Scientist: The binder covers a patch of strands, loops and helix, rich in lysine and arginine, on a KTSC domain-containing protein from the PVC group.

The target is: MRKNIGWQEKTDDAKYQIRVIFDGGGKLLWRRISKAMERWEPFEPTPEHWQILLEKTKARYVRRQAPYKDLQLIERRAAENPVPPEP

The starting antibody Fv is: VH: QVQLVQSGAEVKKPGASVKVSCKASGYTFTSHYMHWVRQAPGQGLEWMGYINPNSGGTSYHQNFKDRVTMTRDTSISTAYMELSRLRSDDTAVYYCARGFSDDVFVTFLDIWGQGTTVTVSS VL: DIVMSQSPSSLSASVGDRVTITCKSSQSVYDEDNDQILLAWYQQKPGKSPKLLIYWNDSRDSGVPDRFSGSGSGTDFTLTISSLQPEDFATYYCQQSLDYFTFGQGTKLEIK

Modelled complex:
Amino acid sequence: MRKNIGWQEKTDDAKYQIRVIFDGGGKLLWRRISKAMERWEPFEPTPEHWQILLEKTKARYVRRQAPYKDLQLIERRAAENPVPPEP
Amino acid sequence: QVQLVQSGAEVKKPGASVKVSCKASGYTFTSHYMHWVRQAPGQGLEWMGYINPNSGGTSYHQNFKDRVTMTRDTSISTAYMELSRLRSDDTAVYYCARGFSDDVFVTFLDIWGQGTTVTVSS
Amino acid sequence: DIVMSQSPSSLSASVGDRVTITCKSSQSVYDEDNDQILLAWYQQKPGKSPKLLIYWNDSRDSGVPDRFSGSGSGTDFTLTISSLQPEDFATYYCQQSLDYFTFGQGTKLEIK
Repeated sequence: MRKNIGWQEKTDDAKYQIRVIFDGGGKLLWRRISKAMERWEPFEPTPEHWQILLEKTKARYVRRQAPYKDLQLIERRAAENPVPPEP
Repeated sequence: QVQLVQSGAEVKKPGASVKVSCKASGYTFTSHYMHWVRQAPGQGLEWMGYINPNSGGTSYHQNFKDRVTMTRDTSISTAYMELSRLRSDDTAVYYCARGFSDDVFVTFLDIWGQGTTVTVSS
Repeated sequence: DIVMSQSPSSLSASVGDRVTITCKSSQSVYDEDNDQILLAWYQQKPGKSPKLLIYWNDSRDSGVPDRFSGSGSGTDFTLTISSLQPEDFATYYCQQSLDYFTFGQGTKLEIK
């Protein structure tokens, strides 16, 4: 069973579309694409990416559009990837 | 350097079929969906369907579903659109247009062919 | 199908004018799963194929002058040309890609 959560991300260099695919068994696939790229490509998420995914997953759970199991998974994964303290 | 070059103009009688080709160059042919869009004289743009050039999978607009076939030959980076049982209101310019990426979600048509005029007259 | 309605159908303007073309969709073209507005604008000059101007509502394609801008949300979208140039006289189309692909009927921009 595959579903996705996505959002746009603007950097100084490009606009990206982000896609996170729930690939079953707790597996998450992180993909991104910009206008200059030919295809969706994998990338390593930052702690900030995990926070965005967590917020979107919470919103879907509150709207009854995601199971509690998905929220628990993302809460665990975001906690494993904490945002570094600011200097 | 990315371009789509289409086959030349066609004149057909009602009831015939036409097959338009679209040769891609300057990019990886199988990494972008190929769409077909037509434009009747003095009219706007009408989307006909797309093909995934990697798998050969297609999706057609309901208005063309019974008469259109989209194919491709990956060895020569060429897409084809065949429209059968032609009638006079099929007179139009037919465009191939490349989708942004390797799927049909969050997409748009970033490169267009020059168009192929198909005239259907008795 | 999602119907895309453009206005005006035609428009006369002078070089240097600010031009606004609108596009209204019969339903939202916002993709909730991807958090993206699936709205594009194309320019077509007589005898030529369409050219992409704006993708994802407000992103200019490479090489498109910055006098072109897109905006909007929900069902209401605009293309703005801030200072019209001679080469901008063309027909403009909006297009949605949320549910298959539908174009607006076009807006013809002519020299006054």

Colleague: The complexes are modelled, so structures and binding outcomes are both predictions, not measurements. H: and L: mark the binder's heavy and light chains, each numbered sequentially, and target residues have no prefix. The reference is the best design so far.

Scientist: L:D35, in CDR-L1, rests against W7 and forms a salt bridge with K56. Is binding better after L:D35T, or not?

Colleague: It's predicted to be worse. No reliable pose emerges, but neutral threonine presumably cannot replace the charge pairing with K56.

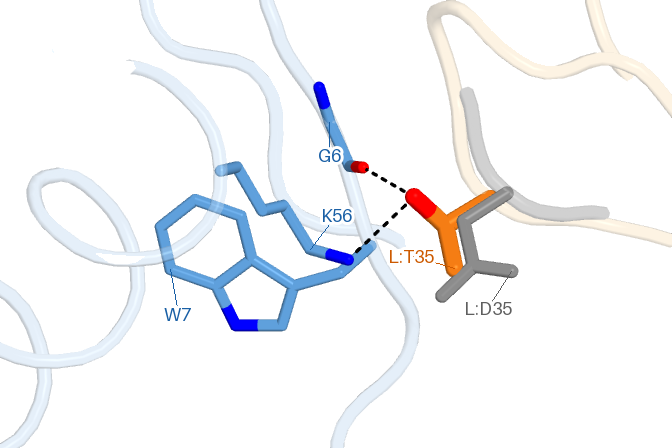
L:D35T near G6, W7 and K56, with the old side chain gray, the new one orange and target residues blue. Here and below, any dashes link polar atoms that lie close in one sampled model; the text goes by what most predictions agree on, which may be fewer bonds.

Scientist: H:D110, in CDR-H3, lies against K35 and pairs with its charge. Might H:D110P+L:D35Y, which also replaces K56's partner, bind more poorly?

Colleague: Yes, poorer binding is expected. The geometry is uncertain. Removing two acids that face lysines is a plausible cause, though their shares can't be separated.

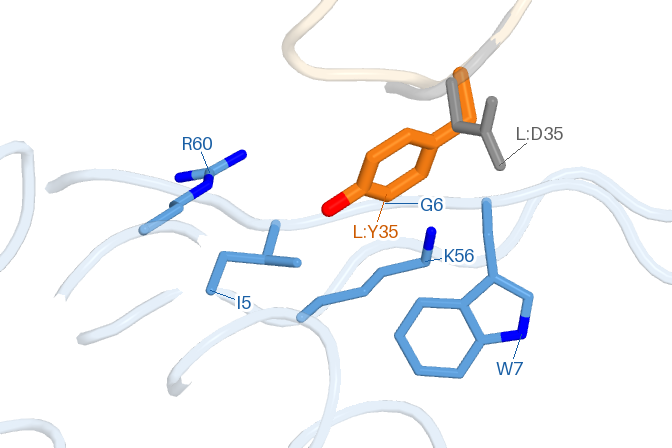
L:D35Y near W7, K56 and R60, laid onto the reference pose.

Scientist: The framework residue L:Y55 also touches K35. Could L:Y55K weaken the interaction?

Colleague: Yes, it likely does. The new contacts are unresolved, but the change trades an aromatic surface for a positive charge that may repel K35.

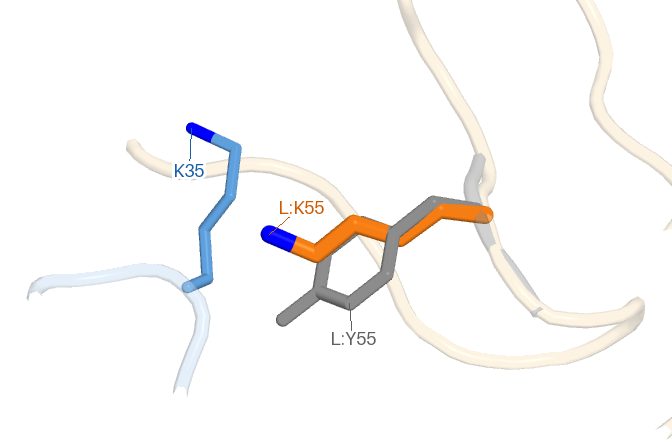
L:Y55K beside K35, laid onto the reference pose.

Scientist: H:F100, in CDR-H3, lies across I33, S34 and K35. How would you characterise the effect of H:F100N?

Colleague: Unfavourable: predicted binding suffers. There is no dependable pose, but small, polar asparagine probably cannot cover that stretch as the ring does.

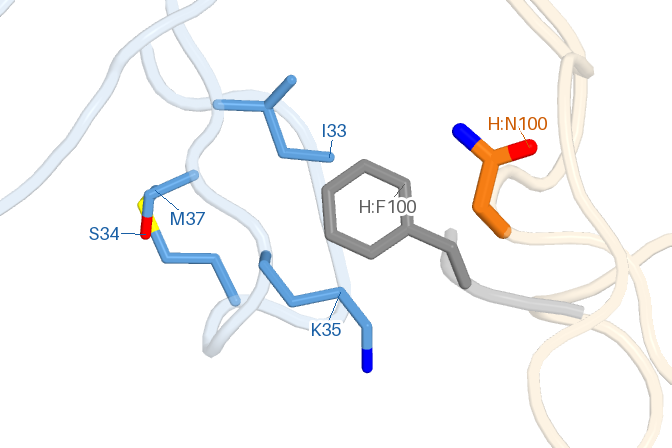
H:F100N with I33, S34 and K35.

Scientist: In CDR-H1, H:S31 only grazes E38, while H:H32 sits against it. What happens to binding with H:S31Y+H:H32W?

Colleague: It likely goes up, and this becomes the reference. H:Y31 contacts E38 and R39, hydrogen-bonding to the latter, and H:W32 stays against E38. Elsewhere, H:D102 gains a hydrogen bond to W40. Larger side chains may cover this target loop better, though neither change can take sole credit.

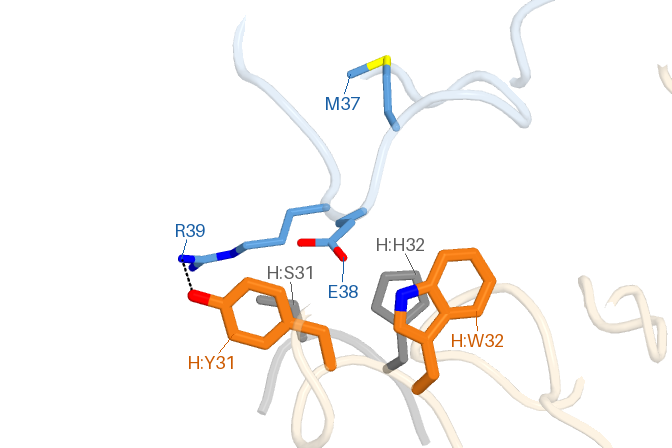
H:S31Y+H:H32W beside M37, E38 and R39.

Scientist: L:Q36, in CDR-L1, leans on Q8 and hydrogen-bonds to Q8 and Q17. Is binding better after L:Q36V, or not?

Colleague: Far better in the predictions, so it carries forward. Valine keeps the Q8 contact without either hydrogen bond. H:W32 now reaches I33 and bonds to the E38 backbone, while H:F100 loses S34. A compact side chain may fit with less cost in shedding water, but the contacts don't readily explain so large a gain.

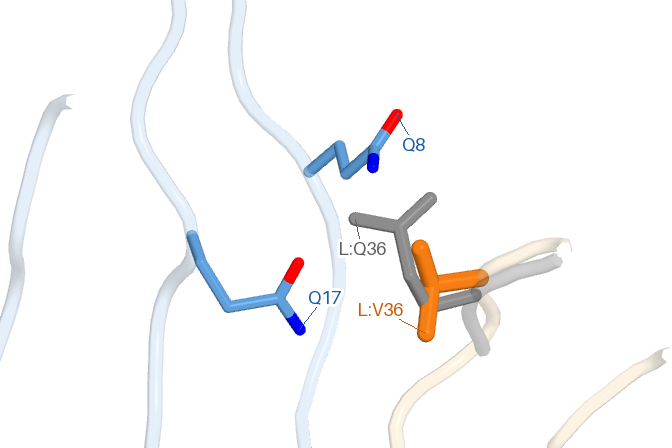
L:Q36V with Q8 and Q17.

Scientist: Back at L:D35, against W7 and paired with K56, might L:D35R be expected to bind more poorly?

Colleague: Yes, far poorer binding is expected. Its placement is uncertain, but a long, positive side chain probably turns attraction to K56 into repulsion.

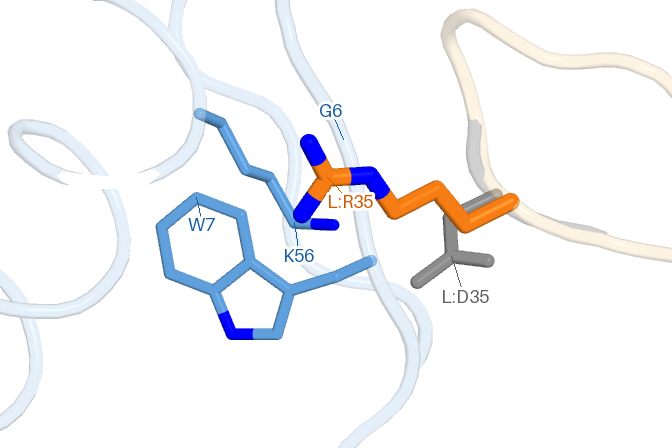
L:D35R near W7 and K56, laid onto the reference pose.

Scientist: L:D99, in CDR-L3, has no consistent contact with the target. Could L:D99Y weaken the interaction?

Colleague: Unlikely; predicted binding stays similar, and the reference stands. Tyrosine finds no lasting partner either, suggesting that this position lies outside the interface.

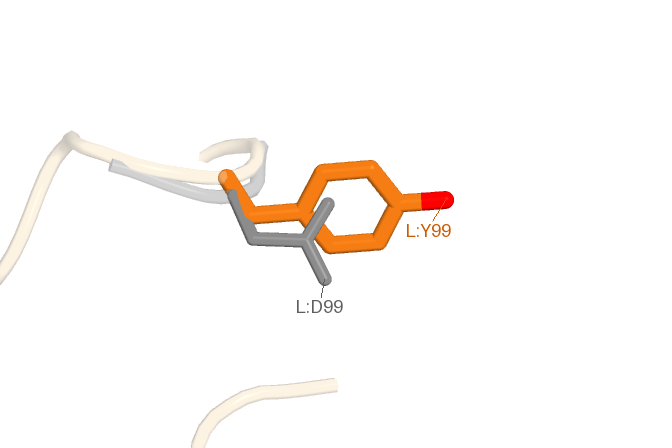
L:D99Y, with no target residue close enough to draw.

Scientist: H:T28, in CDR-H1, hydrogen-bonds to E38, and L:D58, in CDR-L2, forms a salt bridge with K15. Characterise the effect of H:T28V+L:D58N.

Colleague: Very unfavourable: computed binding suffers greatly, with no trustworthy pose. Both changes roughly preserve shape, so the missing hydroxyl, the missing charge or both may be responsible.

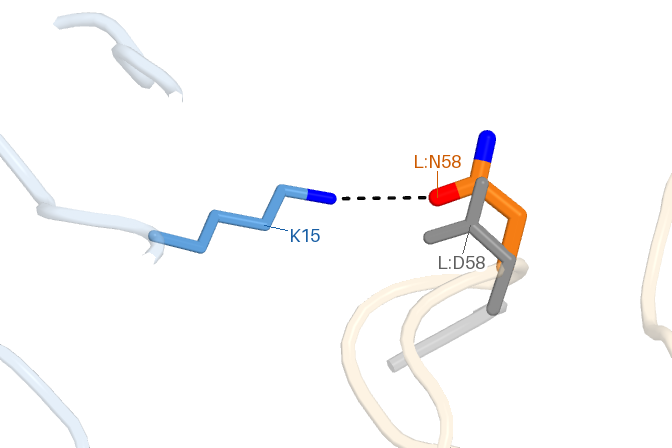
L:D58N beside K15.

Scientist: H:W32 touches I33 and E38 and bonds to the E38 backbone. What happens to binding in the H:W32R variant?

Colleague: It likely goes up, making this the reference. Arginine stays against E38 and hydrogen-bonds to the backbones of both M37 and E38, so its reach and multiple donors may suit this loop. CDR-H3 contacts shift too: H:D103 takes over the R19 salt bridge from H:D102, which also loses its W40 bond, H:V106 replaces H:F105 against Q17, and H:F100 regains S34.

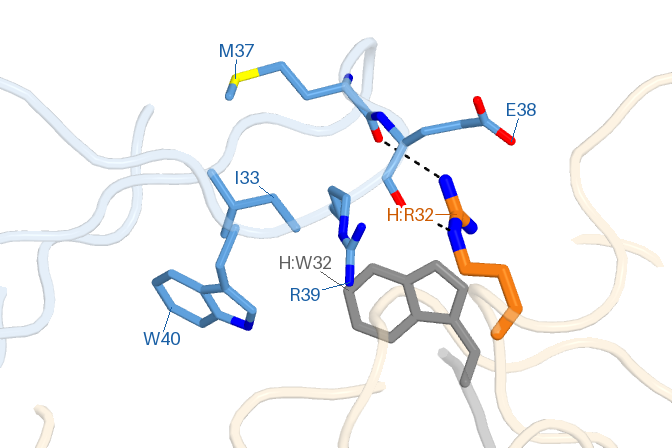
H:W32R with I33, M37 and E38.

Scientist: H:Y31 contacts E38 and bonds to R39, while L:V36 touches Q8. Is binding better after H:Y31D+L:V36Y, or not?

Colleague: It's predicted to be far worse, and the binder can't be placed reliably. Aspartate may repel E38, and tyrosine may crowd the space by Q8, but neither change is isolated.

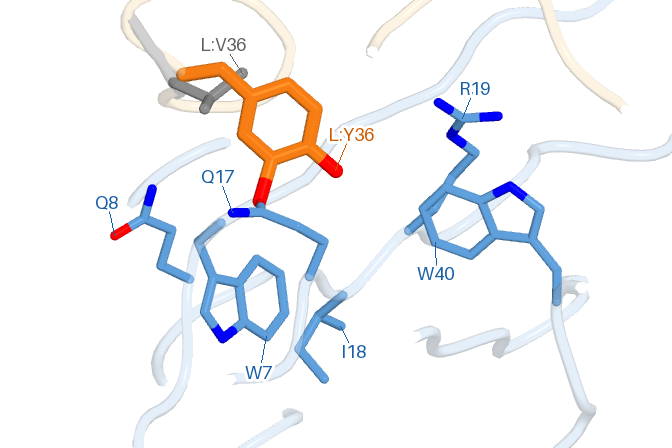
L:V36Y among W7, Q8, Q17 and R19.

Scientist: L:D35 still sits against W7 and its salt-bridge partner K56. Might L:D35Y alone bind more poorly?

Colleague: Yes, much poorer binding is expected. Tyrosine touches I5 and K56 and hydrogen-bonds to R63, but the salt bridge goes, as does the backbone bond between L:N34 and W7. Together with threonine and arginine, this suggests the site needs a small acid.

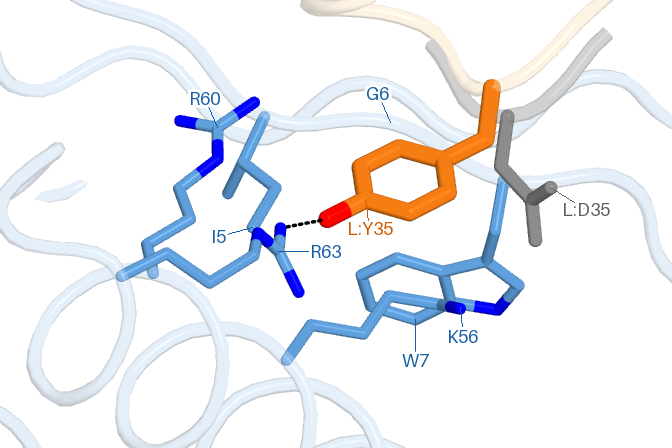
L:D35Y with I5, W7, K56 and R63.

Scientist: Its neighbour L:N34 makes that backbone bond with W7, and another to Q17. Could L:N34D weaken the interaction?

Colleague: Yes, it likely weakens it. Yet aspartate keeps both bonds and adds salt bridges with R2 and R19 and a hydrogen bond to N4. The contacts don't explain this result; perhaps a further acid between L:D33 and L:D35 is costly.

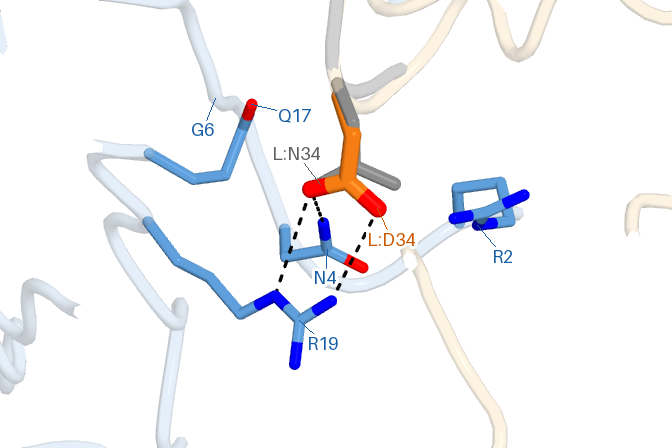
L:N34D with R2, N4, Q17 and R19.

Scientist: L:D61, in CDR-L2, forms a salt bridge with K35. How would you characterise L:D61G?

Colleague: Unfavourable: modelled binding suffers. Glycine has no steady partner, and H:D110 no longer packs against K35. H:S101 gains a bond to W40 and H:D102 a contact with R39, apparently too little to offset the looser hold on K35.

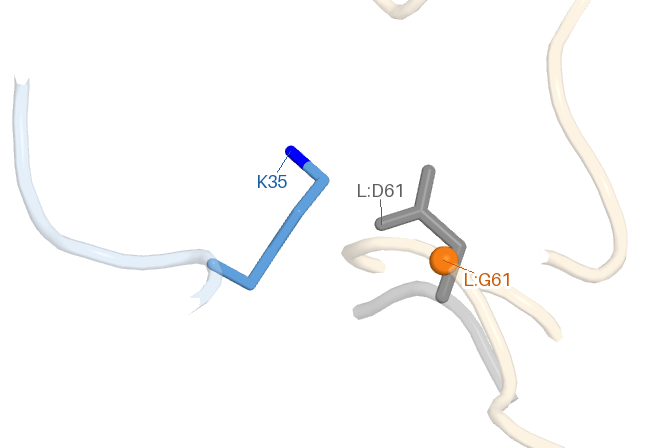
L:D61G beside K35.

Scientist: L:Y55 rests on K35, and L:D61 pairs with its charge. What happens to binding with L:Y55E+L:D61W?

Colleague: It likely drops sharply. No clear pose emerges. The pair still offers a ring and an acid, so their placement around K35 probably matters, though either change could dominate.

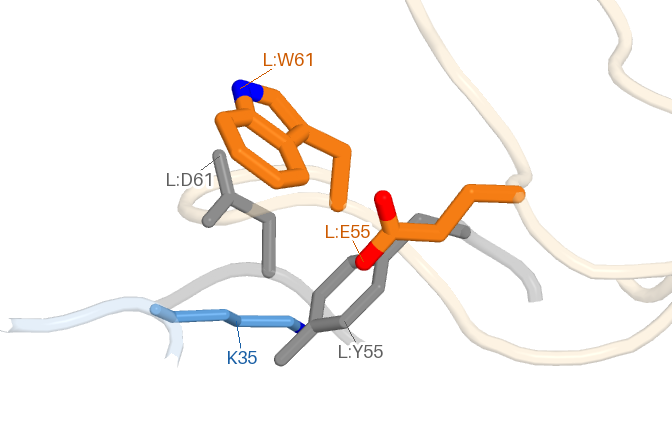
L:Y55E+L:D61W around K35.

Scientist: Which design ranks best overall?

Colleague: The one carrying H:S31Y+H:H32R+L:Q36V, which is predicted to bind far better than the start and has a confidently modelled interface.

Its sequence is: VH: QVQLVQSGAEVKKPGASVKVSCKASGYTFTYRYMHWVRQAPGQGLEWMGYINPNSGGTSYHQNFKDRVTMTRDTSISTAYMELSRLRSDDTAVYYCARGFSDDVFVTFLDIWGQGTTVTVSS VL: DIVMSQSPSSLSASVGDRVTITCKSSQSVYDEDNDVILLAWYQQKPGKSPKLLIYWNDSRDSGVPDRFSGSGSGTDFTLTISSLQPEDFATYYCQQSLDYFTFGQGTKLEIK

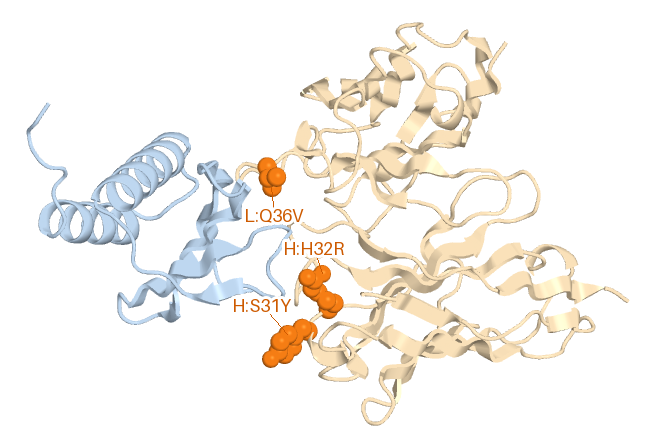
The final complex, with the target pale blue, the binder pale orange and side chains that differ from the start as orange spheres.

Scientist: So what does this target want from a binder?

Colleague: The predictions favour acids facing its lysines, most clearly L:D35 at K56 and L:D61 at K35. H:D110 at K35 and L:D58 at K15 fit that pattern, though they change only alongside other residues. Aromatic rings at H:F100 and L:Y55 are favoured around K35, while CDR-L1 pairs its backbone with G6 and W7.

They also favour compact L:V36 against Q8, and hydrogen-bond donors along the loop from M37 to R39, especially H:R32, with H:Y31 and H:T28 less certain. They argue against removing the paired acids, putting positive charges beside the lysines, or assuming that extra salt bridges, like those of L:N34D, must help.